# An antibody Fv against the S1 motif domain of polyribonucleotide nucleotidyltransferase

The target was the S1 motif domain of polyribonucleotide nucleotidyltransferase from Lactococcus lactis subsp. lactis.

Target sequence: GEIYDAKVVRIESFGAFVNLFGKQDAMVHISEMAWARTENVEDVVKLGDTVKVKIMKIDDKGRVDASMR

Starting Fv, numbered sequentially along each chain: VH: QVQLVQSGAEVKKPGSSVKVSCKASGYPFEYSETSWVRQAPGQGLEYLGIIDIYNGEINYNEKFKGRVTITADKSTSTAYMELSSLRSEDTAVYYCARPNYTKGGRGGVFGVWGQGTMVTVSS VL: DVVMTQSPLSLPVTLGQPASISCRSSQSVLTSLGFNYLYWFQQRPGQSPRRLIYKGSNRDSGVPDRFSGSGSGTDFTLKISRVEAEDVGVYYCMQSLQYPFTFGQGTKLEIK

This is the structural model for those sequences.
């Protein structure tokens, strides 16, 4: 439930990868980028942006999902 | 290159249900979405609903009020639309569609369409 | 629901002449970030719809440059600079800013 500052390090068609701390990355899916529908990731974020995210889950493969909503 | 393949045509009686499948290939299905639209003979396009496969959220057109059920199976990369309590006015071609993939986004809805599934409801 | 209204509904055109189709929405389809969530589709006889224009004015890959979209907010136009025989079909506008997604009634383009 905590909110972190994270830096956008990679953009894909389905979301953005953000760096939380050191070598920890998380994925923000396009559906989690705003409360309103987002059609393109680059409509909302750009490489190098700092964004506020909340950790949603860590899956069984260690992938961290985060939200900007 | 066919990326969305729908199930075959169906003839149904009033009061029954139909379930149309939409098999996806060639893109990251689990991070995408699938929309459903229908078109009655000689008529325009009508939105049925959309599923976000990543988070499981679904929007249904309230006009169909609980008669439409949309699901997805990630393991087979297949989306489904089921319409219950069929009436003769439900006779239509049913389409699935998805966003197309571009760097940085989806390019918007309905970028790639399936071939359509004719559903005929008659006594 | 956002109502999408197209004009004209029937559009006979001489080959080689321009064609113009209007789409008006009952509410603005412009996002707070300045993007129009407005799309144009072509449906040739017997075929699935094909998206031509996304976000108001962007041509999809493989769409000839004789097609162009313009407008913002509530008033949008699809233009065909020189109509070809393959352009026969029905054209629809559609908005995706608000659920449910809604289509215009369609404009049937025919060669006279």
């Amino acid at each position: 439930g905590e909110i972190y500052d994270a830096k956008v390090v990679r953009i894909e068609s389905f979301g953005a990868f953000v760096n939380l701390f050191g070598k920890q990355d998380a994925m923000v899916h396009i559906s989690e980028m705003a409360w309103a529908r987002t059609e393109n990731v680059e409509d909302v974020v750009k490489l190098g942006d700092t964004v506020k995210v909340k950790i949603m889950k860590i899956d069984d493969k260690g992938r961290v999902d985060a939200s900007m909503r | 290159q066919v990326q969305l393949v729908q199930s075959g045509a169906e003839v149904k009686k009033p009061g029954s249900s139909v379930k149309v499948s939409c098999k996806a290939s060639g893109y990251p299905f689990e991070y995408s979405e699938t929309s459903w639209v229908r078109q009655a003979p000689g008529q325009g396009l009508e939105y049925l609903g959309i599923i976000d496969i990543y988070n499981g959220e679904i929007n249904y057109n309230e006009k169909f009020k609980g008669r439409v059920t949309i699901t997805a199976d990630k393991s087979t990369s297949t989306a489904y639309m089921e319409l219950s309590s069929l009436r003769s006015e439900d006779t239509a071609v049913y389409y699935c569609a998805r966003p197309n993939y571009t760097k940085g986004g989806r390019g918007g809805v309905f970028g790639v369409w399936g071939q359509g599934t004719m559903v005929t409801v008659s006594s | 629901d956002v109502v999408m209204t197209q004009s004209p509904l029937s559009l006979p055109v001489t080959l080689g002449q321009p064609a113009s189709i209007s789409c008006r929405s009952s509410q603005s389809v412009l996002t707070s970030l300045g993007f129009n969530y407005l799309y144009w589709f072509q449906q040739r006889p017997g075929q699935s719809p094909r998206r031509l224009i996304y976000k108001g004015s962007n041509r999809d890959s493989g769409v000839p440059d004789r097609f162009s979209g313009s407008g913002s907010g509530t008033d949008f136009t699809l233009k065909i600079s020189r109509v070809e025989a393959e352009d026969v079909g029905v054209y629809y506008c559609m908005q995706s800013l608000q659920y449910p997604f809604t289509f215009g009634q369609g404009t049937k383009l025919e060669i006279k």

All structures and outcomes described here were computed, and none was measured in an experiment.

## 1. Heavy-chain R106G/F110M

The heavy-chain edits R106G/F110M were computed to be neutral, and the starting design remained the running best. In CDR-H3, R106 had lain against target I30 and R37 and hydrogen-bonded to the backbone of T38 and E39. Glycine gave up these contacts, removed a positive charge beside target R37, and made a backbone hydrogen bond to target N40. Heavy-chain G104 lost its bond to target V41, while heavy-chain Y101 and G108 bonded to target S13 and E39, so losses and gains may have cancelled. Position 110 had no steady target contact before or after.

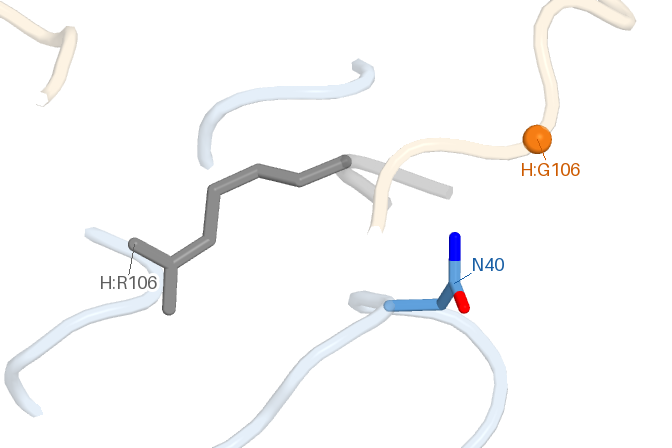
Heavy-chain R106G near target N40, with the old binder laid onto the new pose, the old side chain in gray, the new residue in orange and the target in blue. In every panel, a dashed line is a polar contact in that particular model; the text goes by what most predictions agree on, which may be fewer bonds.

## 2. Heavy-chain P28F/R106K

Heavy-chain P28F/R106K gave a predicted gain and became the running best. In CDR-H1, proline had made no lasting contact, whereas F28 rested against target F14. K106 only grazed target N40, giving up arginine's place beside R37. Heavy-chain Y101 now also met target F14, and the backbones of heavy-chain G108 and V109 bonded to target E39, while G104 again released target V41. Both aromatic packing and relief of charge repulsion could have helped, but their shares were not separated.

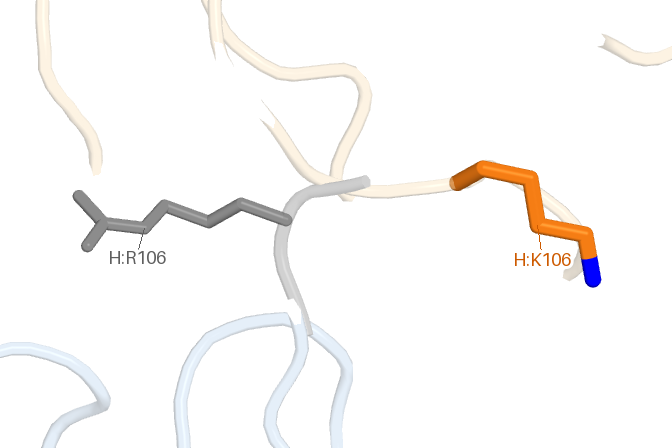
Heavy-chain R106K, with the old binder laid onto the new pose and no target residue near enough to draw.

## 3. Light-chain S96L

Light-chain S96L left predicted binding about the same and was not kept. The CDR-L3 serine had hydrogen-bonded to target E39, and leucine packed against that residue instead. The added nonpolar contact apparently just made up for the lost polar one.

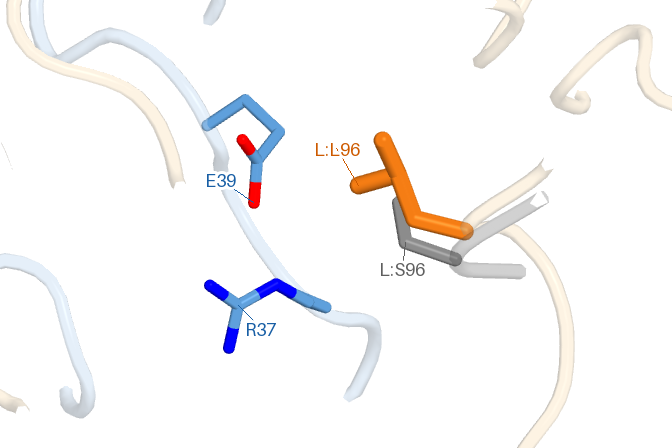
Light-chain S96L with target R37 and E39.

## 4. Heavy-chain F28K / light-chain F35Y

The variant with heavy-chain F28K / light-chain F35Y was predicted to bind worse and was dropped. F28 had contacted target F14, and F35, in CDR-L1, had lain against target D43. The new complex could not be modelled reliably. Loss of the aromatic pairing with F14 was a plausible cause, although neither edit was tested alone.

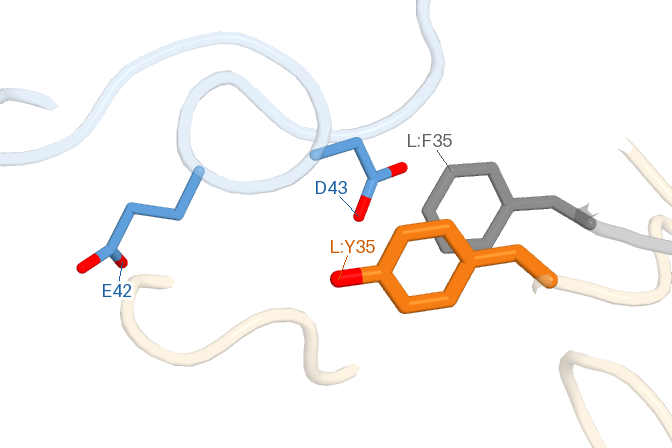
Light-chain F35Y with target E42 and D43.

## 5. Heavy-chain D52T/V109Y

A large predicted loss followed heavy-chain D52T/V109Y, and the running best stood. D52, in CDR-H2, had only brushed target H29 and S31, while V109, in CDR-H3, had bonded to target E39 through its backbone. No dependable pose emerged. A bulky tyrosine might have displaced that backbone, or the branched threonine might have disturbed CDR-H2.

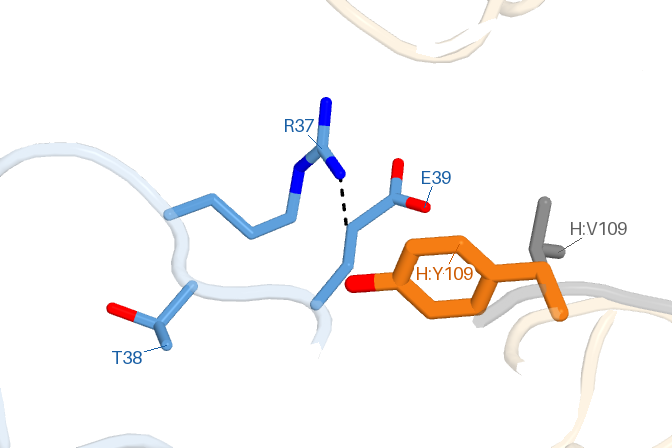
Heavy-chain V109Y with target R37, T38 and E39.

## 6. Heavy-chain D52N

Heavy-chain D52N was level with the running best by the score and was set aside. The neutral amide turned a glancing contact into a hydrogen bond with target S31. CDR-H3 also rearranged: its Y101 moved from target F14 to I30 and E39, its G104 bonded to target E42, and its G108 lost the backbone bond to target E39. These exchanges may have offset any local benefit.

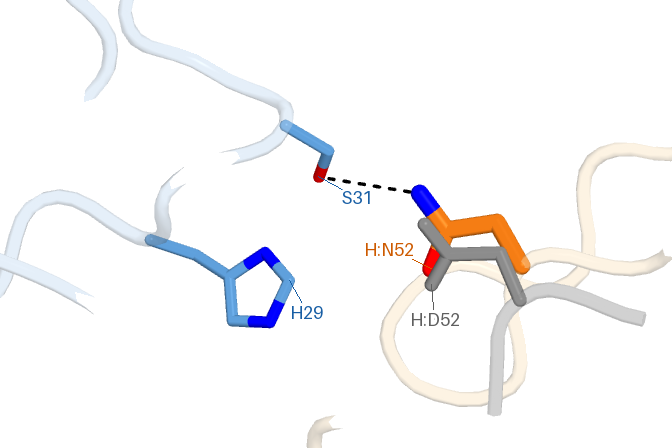
Heavy-chain D52N with target H29 and S31.

## 7. Light-chain F35M/Y37E

Light-chain F35M/Y37E was computed to be strongly unfavorable and was discarded. In CDR-L1, F35 had touched target D43, and Y37 had packed against target E39 while hydrogen-bonding to the backbone of target R37 and E39. The variant could not be placed with confidence. Glutamate removed the ring and hydroxyl and brought negative charge toward an acidic surface, a likely liability, though methionine may have contributed.

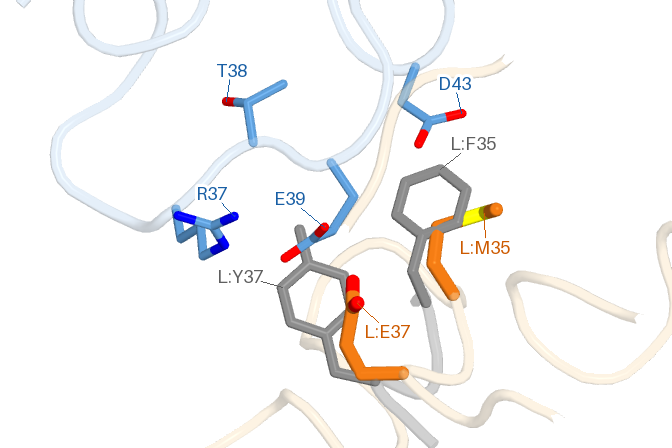
Light-chain F35M/Y37E with target R37, T38, E39 and D43.

## 8. Heavy-chain F28E/Y54L

With heavy-chain F28E/Y54L, the Fv was predicted to bind far worse, and neither edit was kept. F28 had packed against target F14. Y54, in CDR-H2, had covered target M27 and H29 and hydrogen-bonded to D65. The new pose was uncertain, and the loss of either aromatic side chain could have been responsible.

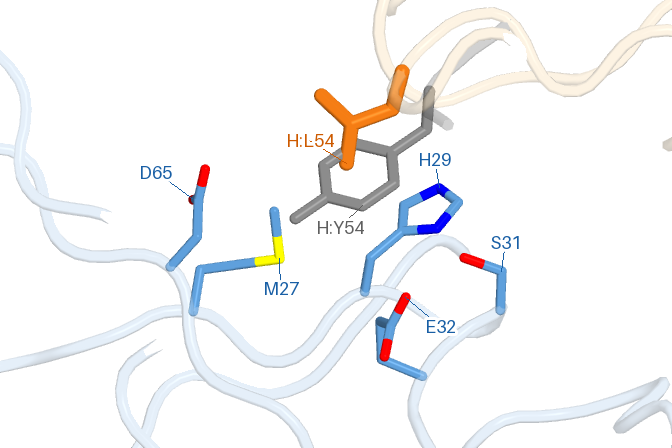
Heavy-chain Y54L with target M27, H29, S31, E32 and D65.

## 9. Heavy-chain E33T

The single edit heavy-chain E33T produced a large predicted loss and was rejected. This CDR-H1 glutamate had formed a salt bridge with target R37. Threonine, shorter and uncharged, could not supply that pairing, and no reliable complex was obtained. The salt bridge therefore appeared to be an anchor of the interface.

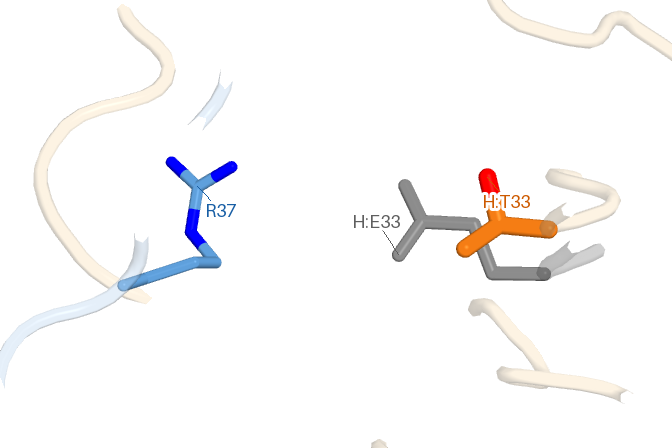
Heavy-chain E33T with target R37.

## 10. Heavy-chain F28Y / light-chain F101D

Heavy-chain F28Y / light-chain F101D was far inferior by the score and went no further. F28 had met target F14, and F101, in CDR-L3, had lain against target R37. The variant's contacts could not be assigned. Tyrosine preserved a ring, so suspicion fell more on aspartate, which removed a broad packing surface. A charge complementary to R37 did not rescue this pair of edits.

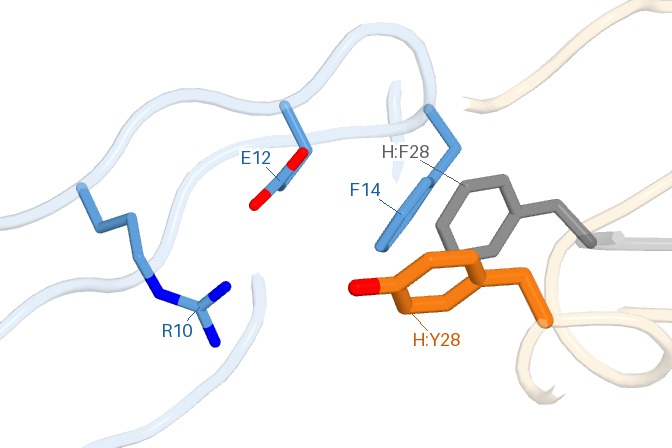
Heavy-chain F28Y with target R10, E12 and F14.

## 11. Heavy-chain V109H

Heavy-chain V109H was computed to be highly unfavorable, leaving the running best unchanged. Valine had bonded to target E39 through its backbone, which histidine could in principle also do, yet no trustworthy pose was found. Together with variant 5, this suggested that a large ring fitted poorly here and that a compact side chain helped position the loop.

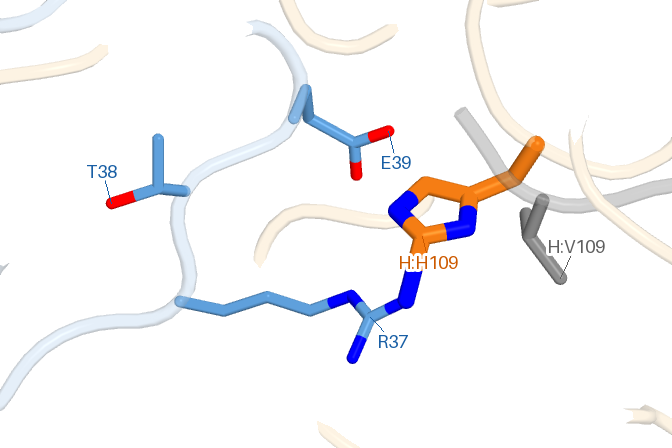
Heavy-chain V109H with target R37, T38 and E39.

## 12. Heavy-chain Y31L / light-chain F35K

Heavy-chain Y31L / light-chain F35K brought no clear predicted change and was not retained. In CDR-H1, leucine kept tyrosine's packing against target F14 and H29 and its backbone bond to H29, but no longer reached M27. K35 stayed against target D43 and added a salt bridge to it, while heavy-chain Y54 gained packing with target D65. Either both edits were tolerated or one compensated for the other.

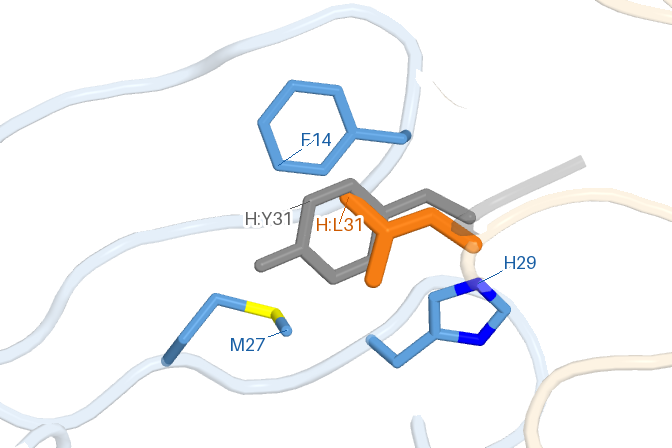
Heavy-chain Y31L with target F14, M27 and H29.

## 13. Heavy-chain Y54L

On its own, heavy-chain Y54L caused a large predicted loss and was discarded. Tyrosine had combined packing against target M27 and H29 with a hydrogen bond to D65. Leucine offered neither a flat ring nor a hydroxyl, and the pose became uncertain. Hydrophobicity alone seemed insufficient here, and this edit could have accounted for the outcome of variant 8.

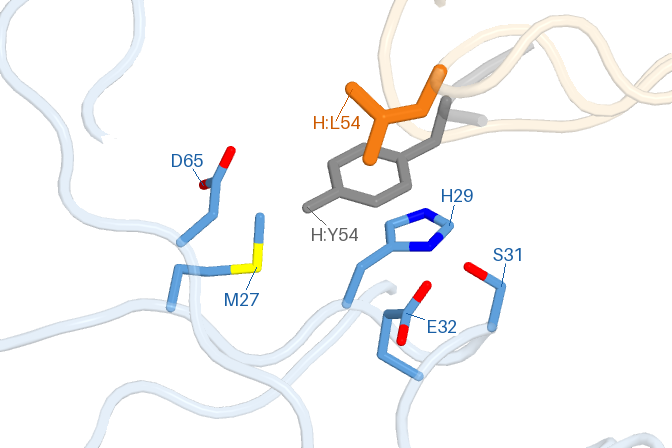
Heavy-chain Y54L beside target M27, H29, S31, E32 and D65.

## 14. Heavy-chain G111A / light-chain F35Y

The variant carrying heavy-chain G111A / light-chain F35Y was predicted to bind about as well as the running best and was not adopted. Position 111, in CDR-H3, made no stable target contact as either residue, and Y35 lay against target D43 as phenylalanine had. This apparent tolerance of F35Y pointed to heavy-chain F28K as the likelier source of the loss in variant 4.

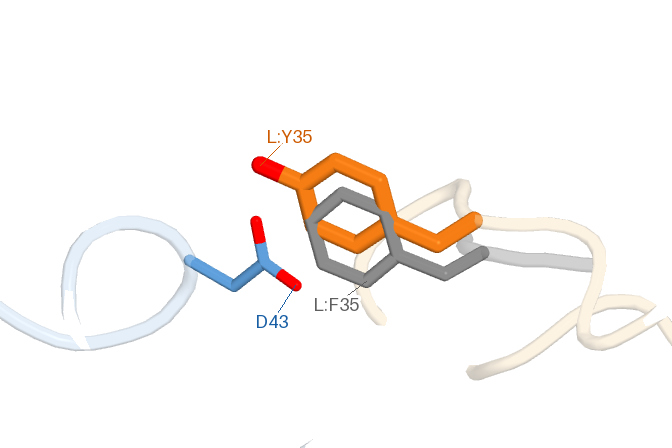
Light-chain F35Y with target D43.

## 15. Heavy-chain F110M

Heavy-chain F110M was superior by the score and joined the running best. Neither residue at this CDR-H3 position held a steady contact with the target, so the contacts did not explain the gain. The flexible methionine may have acted indirectly, through packing within the Fv.

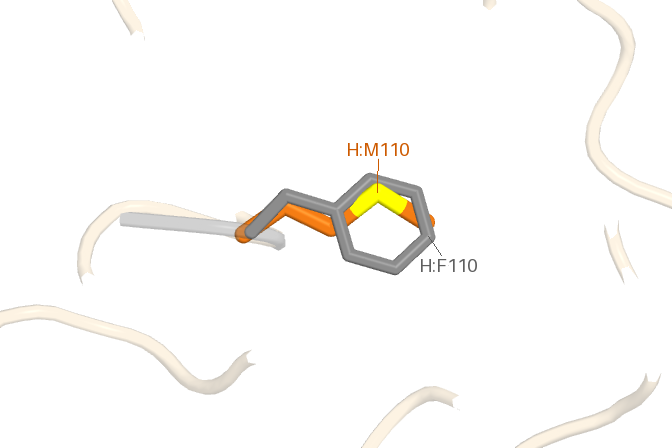
Heavy-chain F110M, with no target residue near enough to draw.

## 16. Heavy-chain D52N / light-chain S96L

Heavy-chain D52N / light-chain S96L was computed to be favorable, and both edits were carried forward. N52 formed a hydrogen bond to target S31, which aspartate had scarcely reached, while heavy-chain N55 lost its own bond to that serine. L96 again exchanged a hydrogen bond to target E39 for packing. Each edit had been neutral alone, but before heavy-chain F110M was adopted, so the gain could have reflected their combination or the new background.

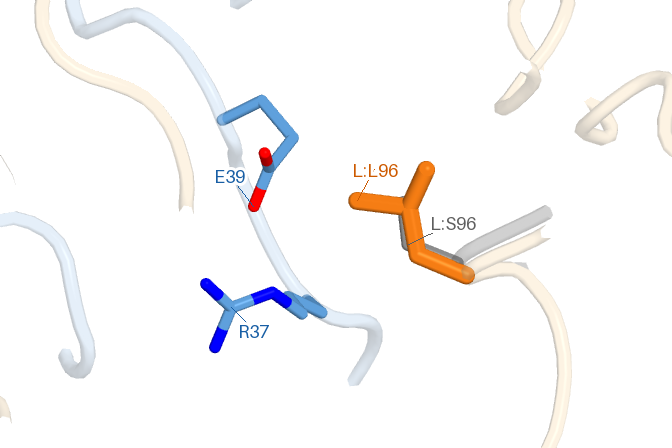
Light-chain S96L beside target R37 and E39.

## 17. Heavy-chain Y31I/Y54R

The heavy-chain Y31I/Y54R variant was predicted to bind much worse and was dropped. Both tyrosines had packed against target M27 and H29, with Y31 also reaching target F14 and Y54 bonding to target D65. Arginine might have paired with D65, but no credible pose supported this. The result agreed with a need for tyrosine at position 54, although the branched isoleucine could also have been costly.

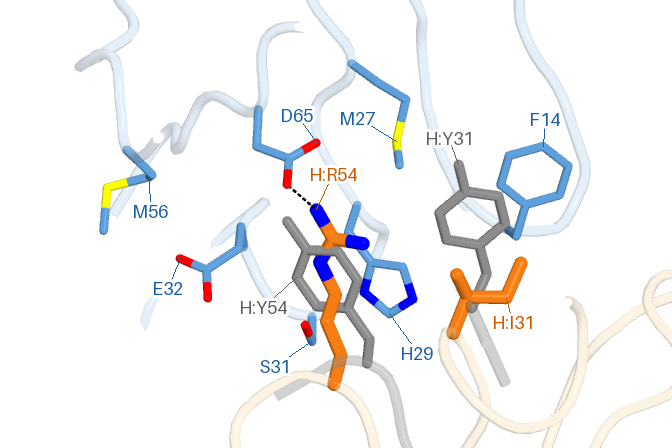
Heavy-chain Y31I/Y54R with target F14, M27, H29, S31, E32, M56 and D65.

## 18. Heavy-chain N55S/N100D

Heavy-chain N55S/N100D yielded a predicted gain and became the running best. N55, in CDR-H2, had only skimmed target S31, as N100, in CDR-H3, had target S13. Neither replacement made a persistent contact, but heavy-chain V109 gained packing against target R37. A small loop adjustment was a possible explanation, with neither edit individually credited.

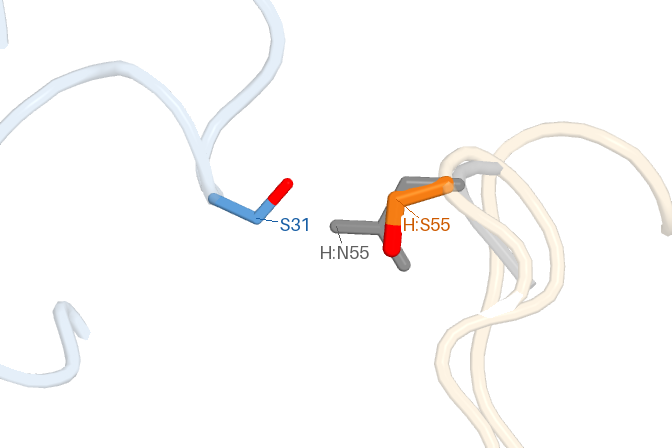
Heavy-chain N55S with target S31.

## The final design

Variant 18 was the best overall and was predicted to bind far better than the starting Fv, with a confidently modelled interface. It carried heavy-chain P28F/D52N/N55S/N100D/R106K/F110M and light-chain S96L.

Final sequence: VH: QVQLVQSGAEVKKPGSSVKVSCKASGYFFEYSETSWVRQAPGQGLEYLGIINIYSGEINYNEKFKGRVTITADKSTSTAYMELSSLRSEDTAVYYCARPDYTKGGKGGVMGVWGQGTMVTVSS VL: DVVMTQSPLSLPVTLGQPASISCRSSQSVLTSLGFNYLYWFQQRPGQSPRRLIYKGSNRDSGVPDRFSGSGSGTDFTLKISRVEAEDVGVYYCMQLLQYPFTFGQGTKLEIK

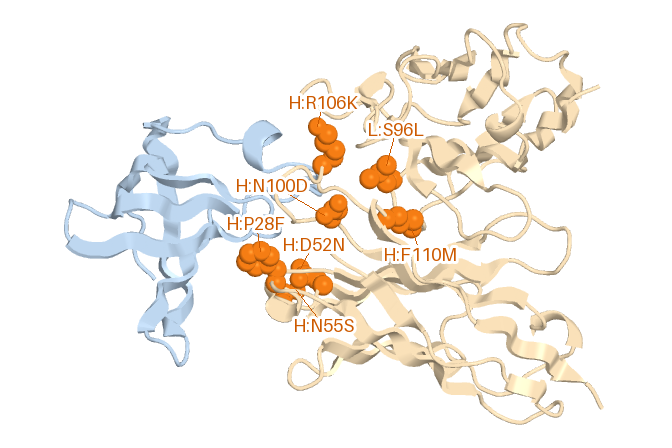
The final complex, with the target in pale blue, the binder in pale orange and the side chains that differ from the start as orange spheres.

## What the predictions favored

The predictions favored aromatic cover over target F14, M27 and H29, supplied by heavy-chain F28, Y31, Y54 and Y101. The evidence was clearest for Y54, which also hydrogen-bonded to target D65. Position 31 accepted leucine, at least alongside light-chain F35K.

Target R37 was best served by an acidic partner, heavy-chain E33, with nonpolar packing from heavy-chain V109 and light-chain F101. Target E39 was held by the backbone of heavy-chain G108 and V109 and the side chains of light-chain Y37, Y39 and L96. Light-chain K55 supplied a positive charge for target D43, while nearby light-chain position 35 appeared more permissive. The preferred design also had a neutral amide at heavy-chain 52, facing target S31, and methionine at heavy-chain 110, which helped without steady contact.

The predictions argued most directly against losing the charge of heavy-chain E33, replacing heavy-chain Y54, or putting a bulky ring at heavy-chain 109. Less certainly, because the edits came in pairs, they disfavored charged residues at heavy-chain 28 and acidic residues in place of light-chain Y37 or F101.